Mutating a minibinder against a MaoC family dehydratase

The target, a MaoC family dehydratase from Chloroflexota or possibly one domain of it: MPEASLLTDEVRALVGRETRLGRVQVTPRAYRRAYEVYVGGAPARVPAEGEPVPGYVITGLESESEAPPFPELLPNSLLIANEWAFERPLRMGEWLEMVHRVTDVRERFGGRFGYSIDVLSETAFFDAEGRLVARSGRTMTQYSAAESGAGGEE

The starting binder, 64 residues long: MKIRVEAYAVSDLDDIEALGARIIAKVPDIKKITARPDPEAVEVDDDGRPRPTKFTIEIELPDA

Predicted starting complex, target first:
Amino acid sequence: MPEASLLTDEVRALVGRETRLGRVQVTPRAYRRAYEVYVGGAPARVPAEGEPVPGYVITGLESESEAPPFPELLPNSLLIANEWAFERPLRMGEWLEMVHRVTDVRERFGGRFGYSIDVLSETAFFDAEGRLVARSGRTMTQYSAAESGAGGEE
Amino acid sequence: MKIRVEAYAVSDLDDIEALGARIIAKVPDIKKITARPDPEAVEVDDDGRPRPTKFTIEIELPDA
């Protein structure tokens, strides 16, 4: 248990701050790479320009840019939630604007990781007309491994 | 329509991001999918890192 909360006013000020990550394009290459990773092998057919593209392709698109790092308040981190939401299918060839936001930061006490900090964030994908197409959400927990032995878990 | 599924991992399972993406590959009409490890089903590997062994998947499908 730290002597004082790690959620300082400085850390809390990061919540709600949006960062434009730039534009990415849905391309045949992005589709083929995502297919290989999540389906396996090479696709028999690649969607043509304007055709719908599977939602899992956004993982490769999101990785083309890097959100601002969140401060490392504790020495370890773990992804504890992942979320995708789609207003409509992605389409081959379209350009999407990515906007990242830290949506919340929370302290936890006494749970499986002891004192920990949950950082909730989201990347939103907008089409050329500014319409929301998809959202990719993550919750990363920061925790300490000190004294965690097998019995330190709930 | 909403569906809740519990998935079990032994080891070598991809992270929860990959699990969600693989499910989207099988069910392309998903409107929303959330994947999170069960806080009670966590093992500690040889390096002392927590490794989730059970996941809760919540899926939202469009209405018919």

The site combines a target strand, Leu78 to Phe86, with a helical patch that includes target Tyr38, Tyr56 and Thr59. The binder's second strand pairs with that strand, and its helix lies across both features. All structures and effects on binding here are computed, not measured. Each round mutates the working design, the best binder so far, and is judged against it.

Round 1 puts glutamate in place of binder Arg22, a helix residue that rests on target Tyr38 and hydrogen-bonds to the backbone of target Val37. Is this a help, a hindrance or neither?

Prediction: a large hindrance. The glutamate loses the hydrogen bond and only grazes target Tyr38. A negative charge may be unwelcome beside an aromatic ring and backbone oxygens.

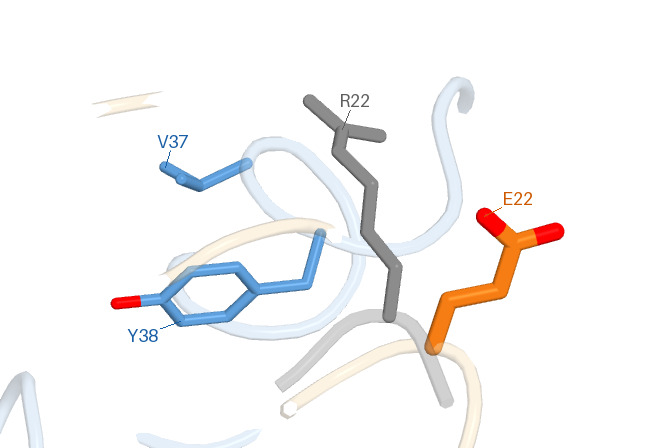
Glutamate in place of binder Arg22 near target Val37 and Tyr38, with the old side chain gray, the new one orange and target residues blue. Each close-up shows one of several predicted models, with close polar atoms joined by dashes; some don't hold up in repeat predictions, and the text doesn't count them.

Round 2 puts methionine in place of binder Ala21, which touches target Tyr38 from the helix. Is it harmful or helpful?

Prediction: helpful. Methionine reaches target Tyr56, Thr59 and Trp84 as well as Tyr38. Its flexible, nonpolar chain probably fills space that alanine leaves empty. Met21 joins the working design.

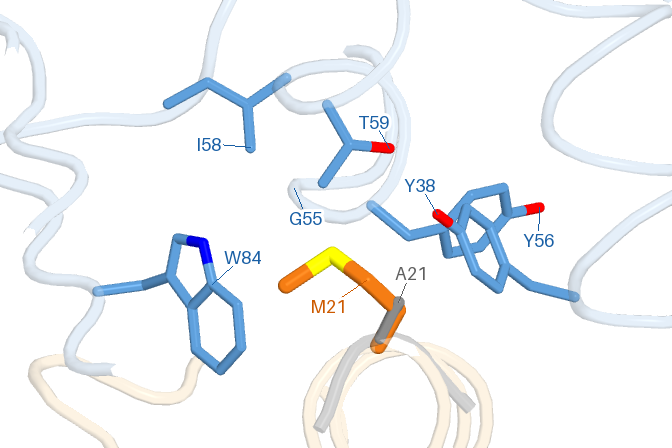
Methionine in place of binder Ala21, with target Tyr38, Tyr56, Thr59 and Trp84.

Round 3 puts tryptophan in place of binder Ile33, a strand residue that lies against target Trp84 and shares a backbone hydrogen bond with it. Does binding improve on the working design?

Prediction: no, it declines sharply. No reliable bound arrangement emerges, so there are no contacts to inspect. The double ring may simply be too large here.

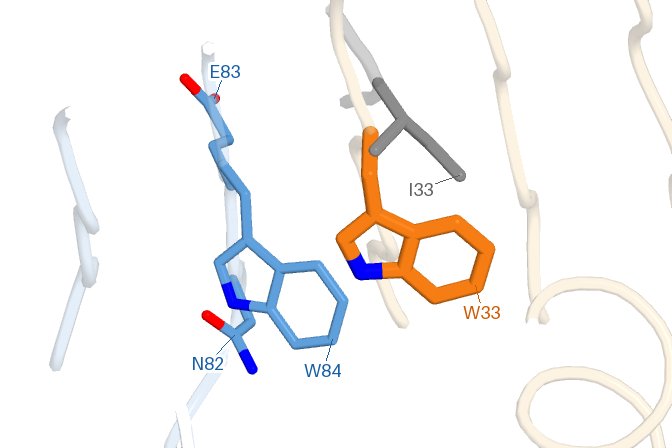
Tryptophan in place of binder Ile33, with target Asn82, Glu83 and Trp84.

Round 4 puts tyrosine in place of binder Arg22, whose only contact in the working design is now target Tyr38. Does this weaken or strengthen the association?

Prediction: it does neither. Tyrosine leans on the same target ring, suggesting that a positive charge is not required. Arg22 stays.

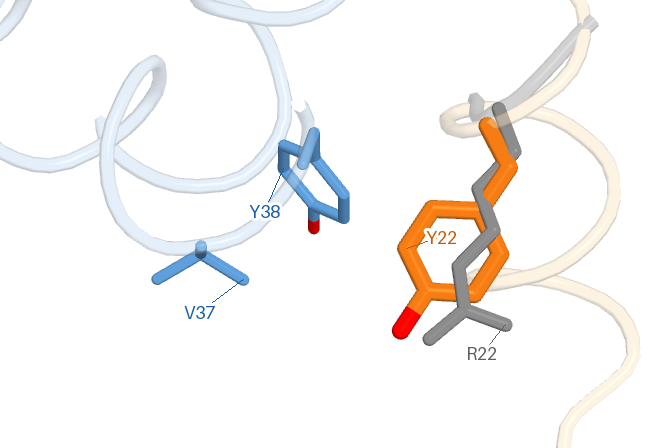
Tyrosine in place of binder Arg22, with target Val37 and Tyr38.

Round 5 puts glutamine in place of binder Asp47, a loop residue with no lasting target contact. What is your verdict: help, hindrance or neither?

Prediction: neither, really. Glutamine finds no steady partner either, which is probably why removing the charge matters so little. Asp47 stays.

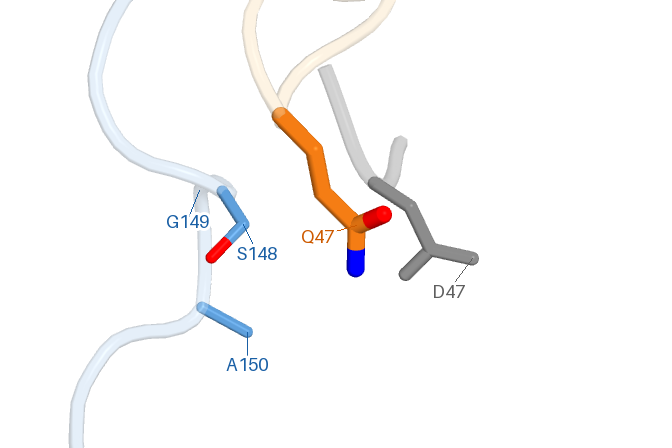
Glutamine in place of binder Asp47 near target Ser148, Gly149 and Ala150, with the old binder laid onto the new pose.

Round 6 puts lysine in place of binder Arg22, the neighbor of target Tyr38. Is that harmful or helpful?

Prediction: neither, apparently, so Arg22 remains. Lysine keeps the contact. Arginine, tyrosine and lysine all lie against target Tyr38, whereas glutamate scarcely does and is the only acidic choice among them.

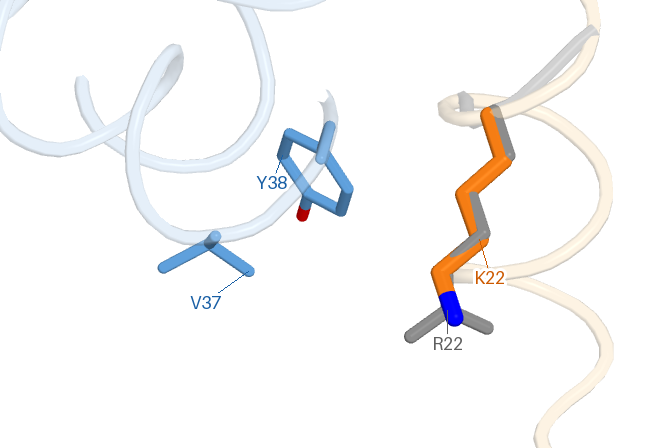
Lysine in place of binder Arg22, with target Val37 and Tyr38.

Round 7 puts phenylalanine in place of binder Glu17, a helix residue that touches target Thr59 and Trp84 and forms a salt bridge with target Arg138. Is binding better than in the working design?

Prediction: no, it declines. Phenylalanine keeps both packing partners and adds contact and a backbone hydrogen bond with target Asn82, but the salt bridge is gone. That charge pair seems worth more than the added contacts.

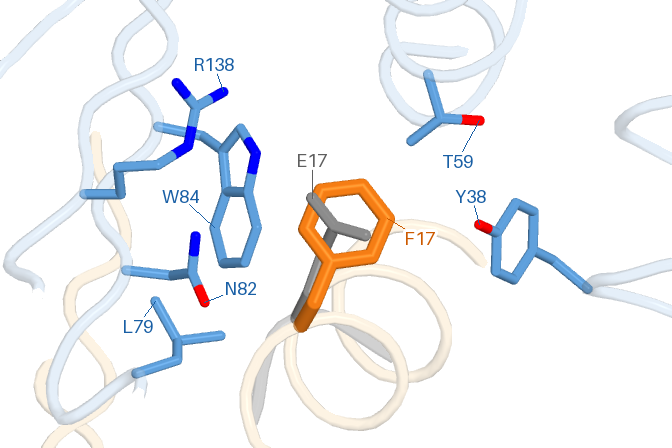
Phenylalanine in place of binder Glu17, with target Thr59, Asn82, Trp84 and Arg138.

Round 8 puts leucine in place of binder Lys31, which pairs backbone to backbone with target Phe86. Does the association weaken or strengthen?

Prediction: neither. Leucine makes the same hydrogen bond, and the side chain appears to contribute little. Lys31 stays.

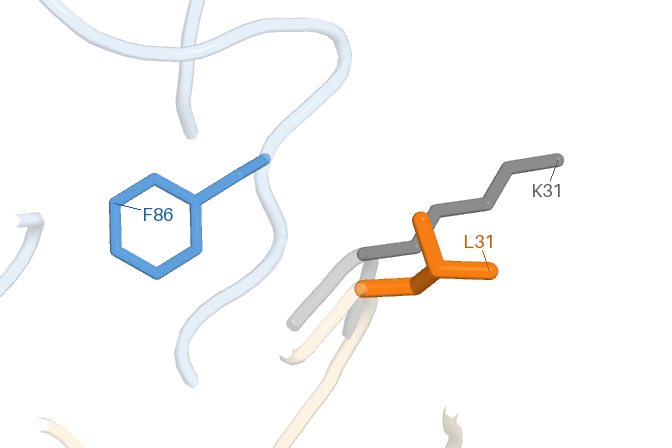
Leucine in place of binder Lys31, with target Phe86.

Round 9 puts isoleucine in place of binder Ala18, a helix residue that just brushes target Tyr38. Would you call it a help, a hindrance or neither?

Prediction: neither, really. Despite its size, isoleucine also only brushes the ring, so this position probably sits at the margin of the interface. Ala18 stays.

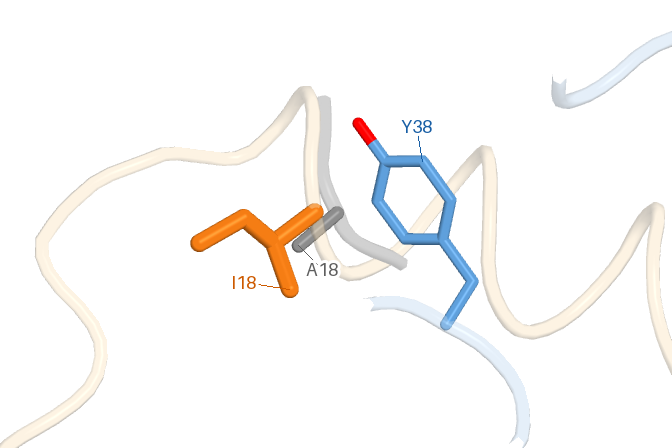
Isoleucine in place of binder Ala18, with target Tyr38.

Round 10 puts lysine in place of binder Thr34, a strand residue in faint contact with target Asn82 and Glu83. Is it harmful or helpful?

Prediction: neither, apparently. Lysine settles against target Glu83 without forming a salt bridge, so nearness to an opposite charge seems insufficient. Thr34 stays.

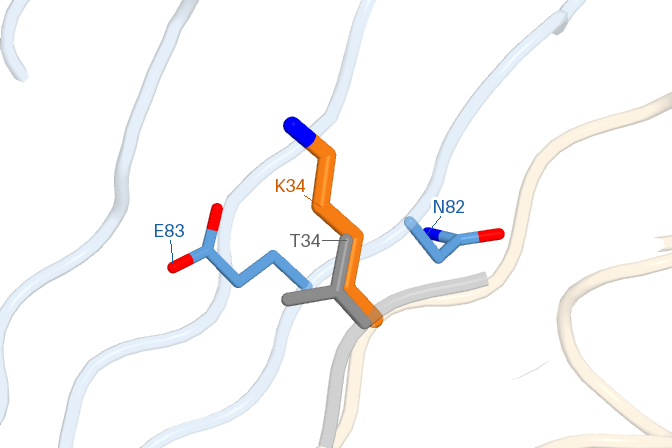
Lysine in place of binder Thr34, with target Asn82 and Glu83.

Round 11 puts lysine in place of binder Ile33, which meets target Trp84 through both backbone and side chain. Does binding improve over the working design?

Prediction: no, it falls steeply. Lysine keeps those contacts and hydrogen-bonds to target Asn82, but the binder shifts, and its Ile16 loses target Leu79 and Ala81. With tryptophan also faring badly, the position appears to need a nonpolar side chain of moderate size.

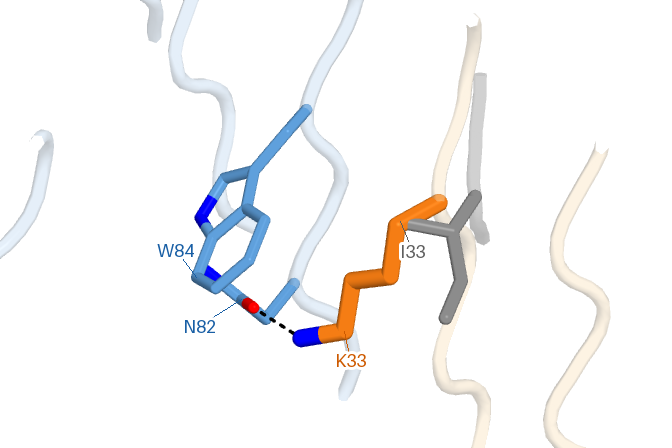
Lysine in place of binder Ile33, with target Asn82 and Trp84.

Round 12 puts valine in place of binder Pro37, a strand residue resting on target Ile80. Does this weaken or strengthen the association?

Prediction: it strengthens it. Valine keeps the contact and adds a backbone hydrogen bond with target Ile80, while binder Ile16 regains target Ile80 and Asn82. Proline has no backbone NH to donate, so replacing it likely extends the strand pairing. Val37 joins the working design.

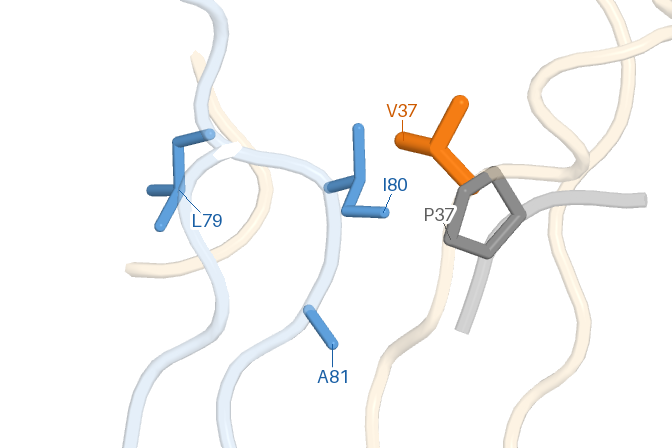
Valine in place of binder Pro37, with target Leu79, Ile80 and Ala81.

Round 13 puts tyrosine in place of binder Ala25, which sits against target Tyr56 from the helix. Is this a help, a hindrance or neither?

Prediction: a large hindrance. Tyrosine touches target Val39 as well as Tyr56, while binder Arg22 loses target Tyr38. The contacts alone do not explain so large a drop, though the ring may crowd a close fit.

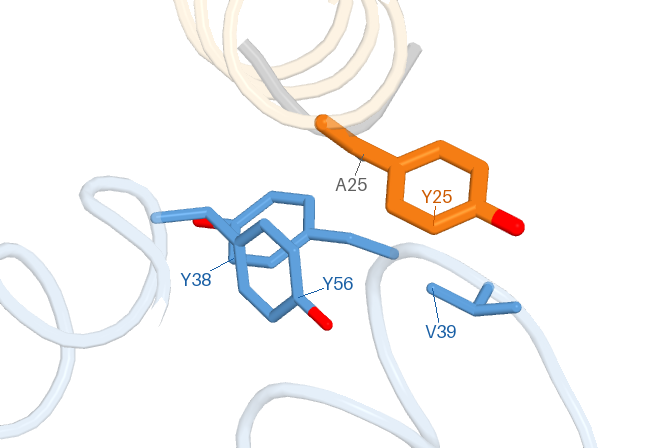
Tyrosine in place of binder Ala25, with target Tyr38, Val39 and Tyr56.

Round 14 puts alanine in place of binder Val37, which touches target Ile80 and hydrogen-bonds to its backbone. Is it harmful or helpful?

Prediction: neither, apparently. Alanine preserves both interactions, supporting the idea that the gain over proline comes from the backbone more than from valine's branches. Val37 stays.

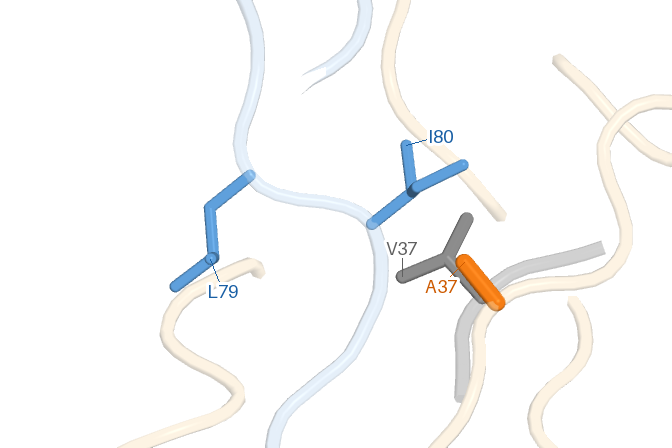
Alanine in place of binder Val37, with target Leu79 and Ile80.

Round 15 puts proline in place of binder Ile16, a helix residue lying across target Leu79, Ile80, Ala81 and Asn82. Compared with the working design, does binding improve?

Prediction: yes, it improves. Proline touches the same residues, while binder Glu17 gains contact with target Asn82 and binder Ile24 with target Trp84. The compact, rigid ring may let the helix seat more closely. Pro16 joins the working design.

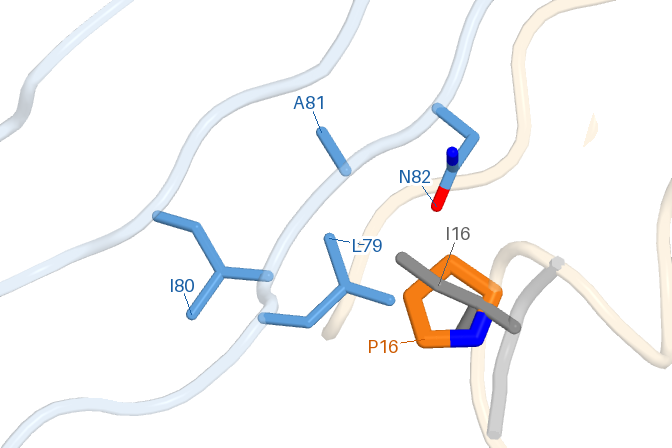
Proline in place of binder Ile16, with target Leu79, Ile80, Ala81 and Asn82.

Round 16 puts leucine in place of binder Ala35, whose backbone hydrogen-bonds to that of target Asn82. Does the association weaken or strengthen?

Prediction: it weakens greatly. Leucine keeps the bond and presses on target Asn82 and Trp84, but binder Pro16, Glu17 and Ile24 each lose contact with part of the target strand. The extra bulk probably props the helix away.

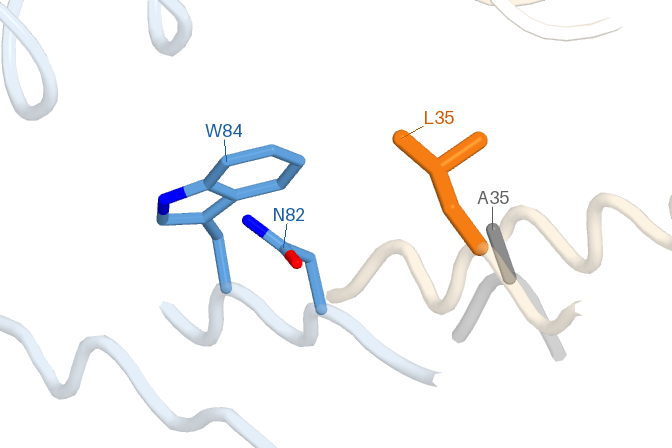
Leucine in place of binder Ala35, with target Asn82 and Trp84.

Round 17 puts glutamine in place of binder Ala35, the backbone partner of target Asn82. What is your verdict: help, hindrance or neither?

Prediction: a large hindrance. The backbone bond survives, but binder Pro16 loses target Ile80, Ala81 and Asn82. Since polar and nonpolar replacements both disturb the helix contacts, size is the likely problem.

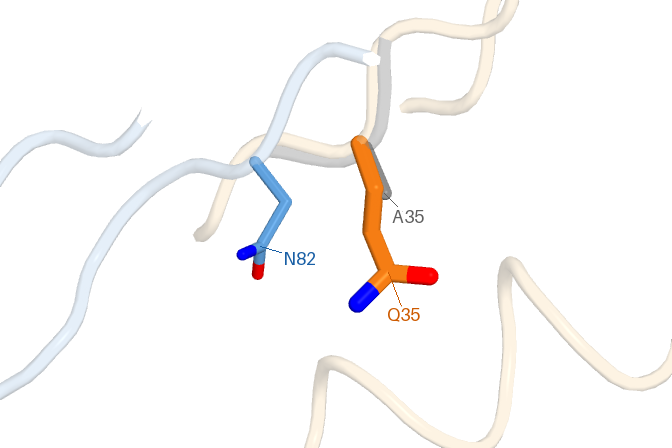
Glutamine in place of binder Ala35, with target Asn82.

Round 18 puts proline in place of binder Lys32, a strand residue that touches target Glu83 and Ala85 and forms a salt bridge with Glu83, though it lies near the like-charged target Arg135. Is it harmful or helpful?

Prediction: very harmful. No dependable pose is found. Proline cannot make the salt bridge and probably distorts the paired strand, and this round cannot separate the two effects.

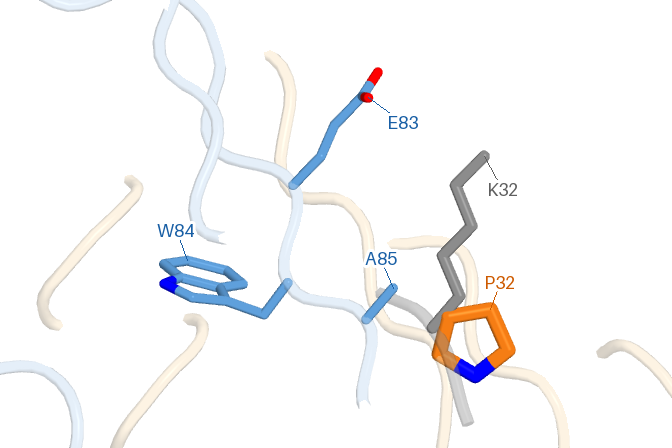
Proline in place of binder Lys32, with target Glu83, Trp84 and Ala85.

The best design overall carries Pro16, Met21 and Val37, and is predicted, with a confidently modelled interface, to bind far better than the start: MKIRVEAYAVSDLDDPEALGMRIIAKVPDIKKITARVDPEAVEVDDDGRPRPTKFTIEIELPDA

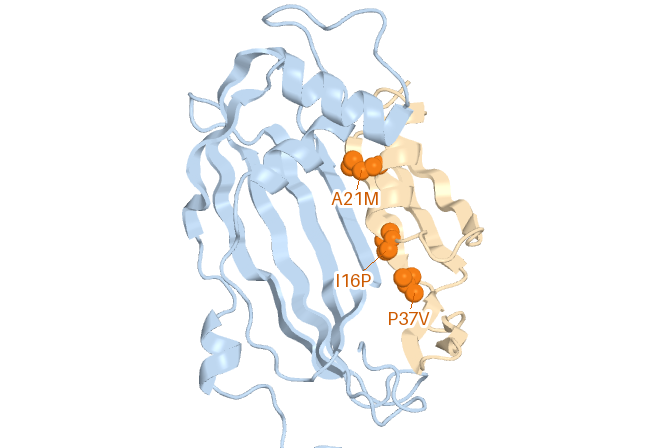
The final complex, with the target pale blue, the binder pale orange and the side chains that differ from the start as orange spheres.

Against this target, the predictions favor an unbroken strand pairing, with binder positions 31, 33, 35 and 37 bonded to the backbones of target Phe86, Trp84, Asn82 and Ile80. Along that binder strand they favor lysine at 32 beside target Glu83, a medium nonpolar residue such as isoleucine at 33, a small alanine at 35, and valine or alanine at 37.

On the binder helix, they favor proline at 16, glutamate at 17 to pair with target Arg138, and methionine at 21 among target Tyr38, Tyr56, Thr59 and Trp84, with the untested Ile24 packing nearby. Binder positions 18, 31, 34 and 47 tolerate the replacements tried. The predictions disfavor proline at binder positions 32 and 37, glutamate at 22, tryptophan or lysine at 33, and bulk at 25 or 35, where added contacts do not make up for an apparently poorer fit.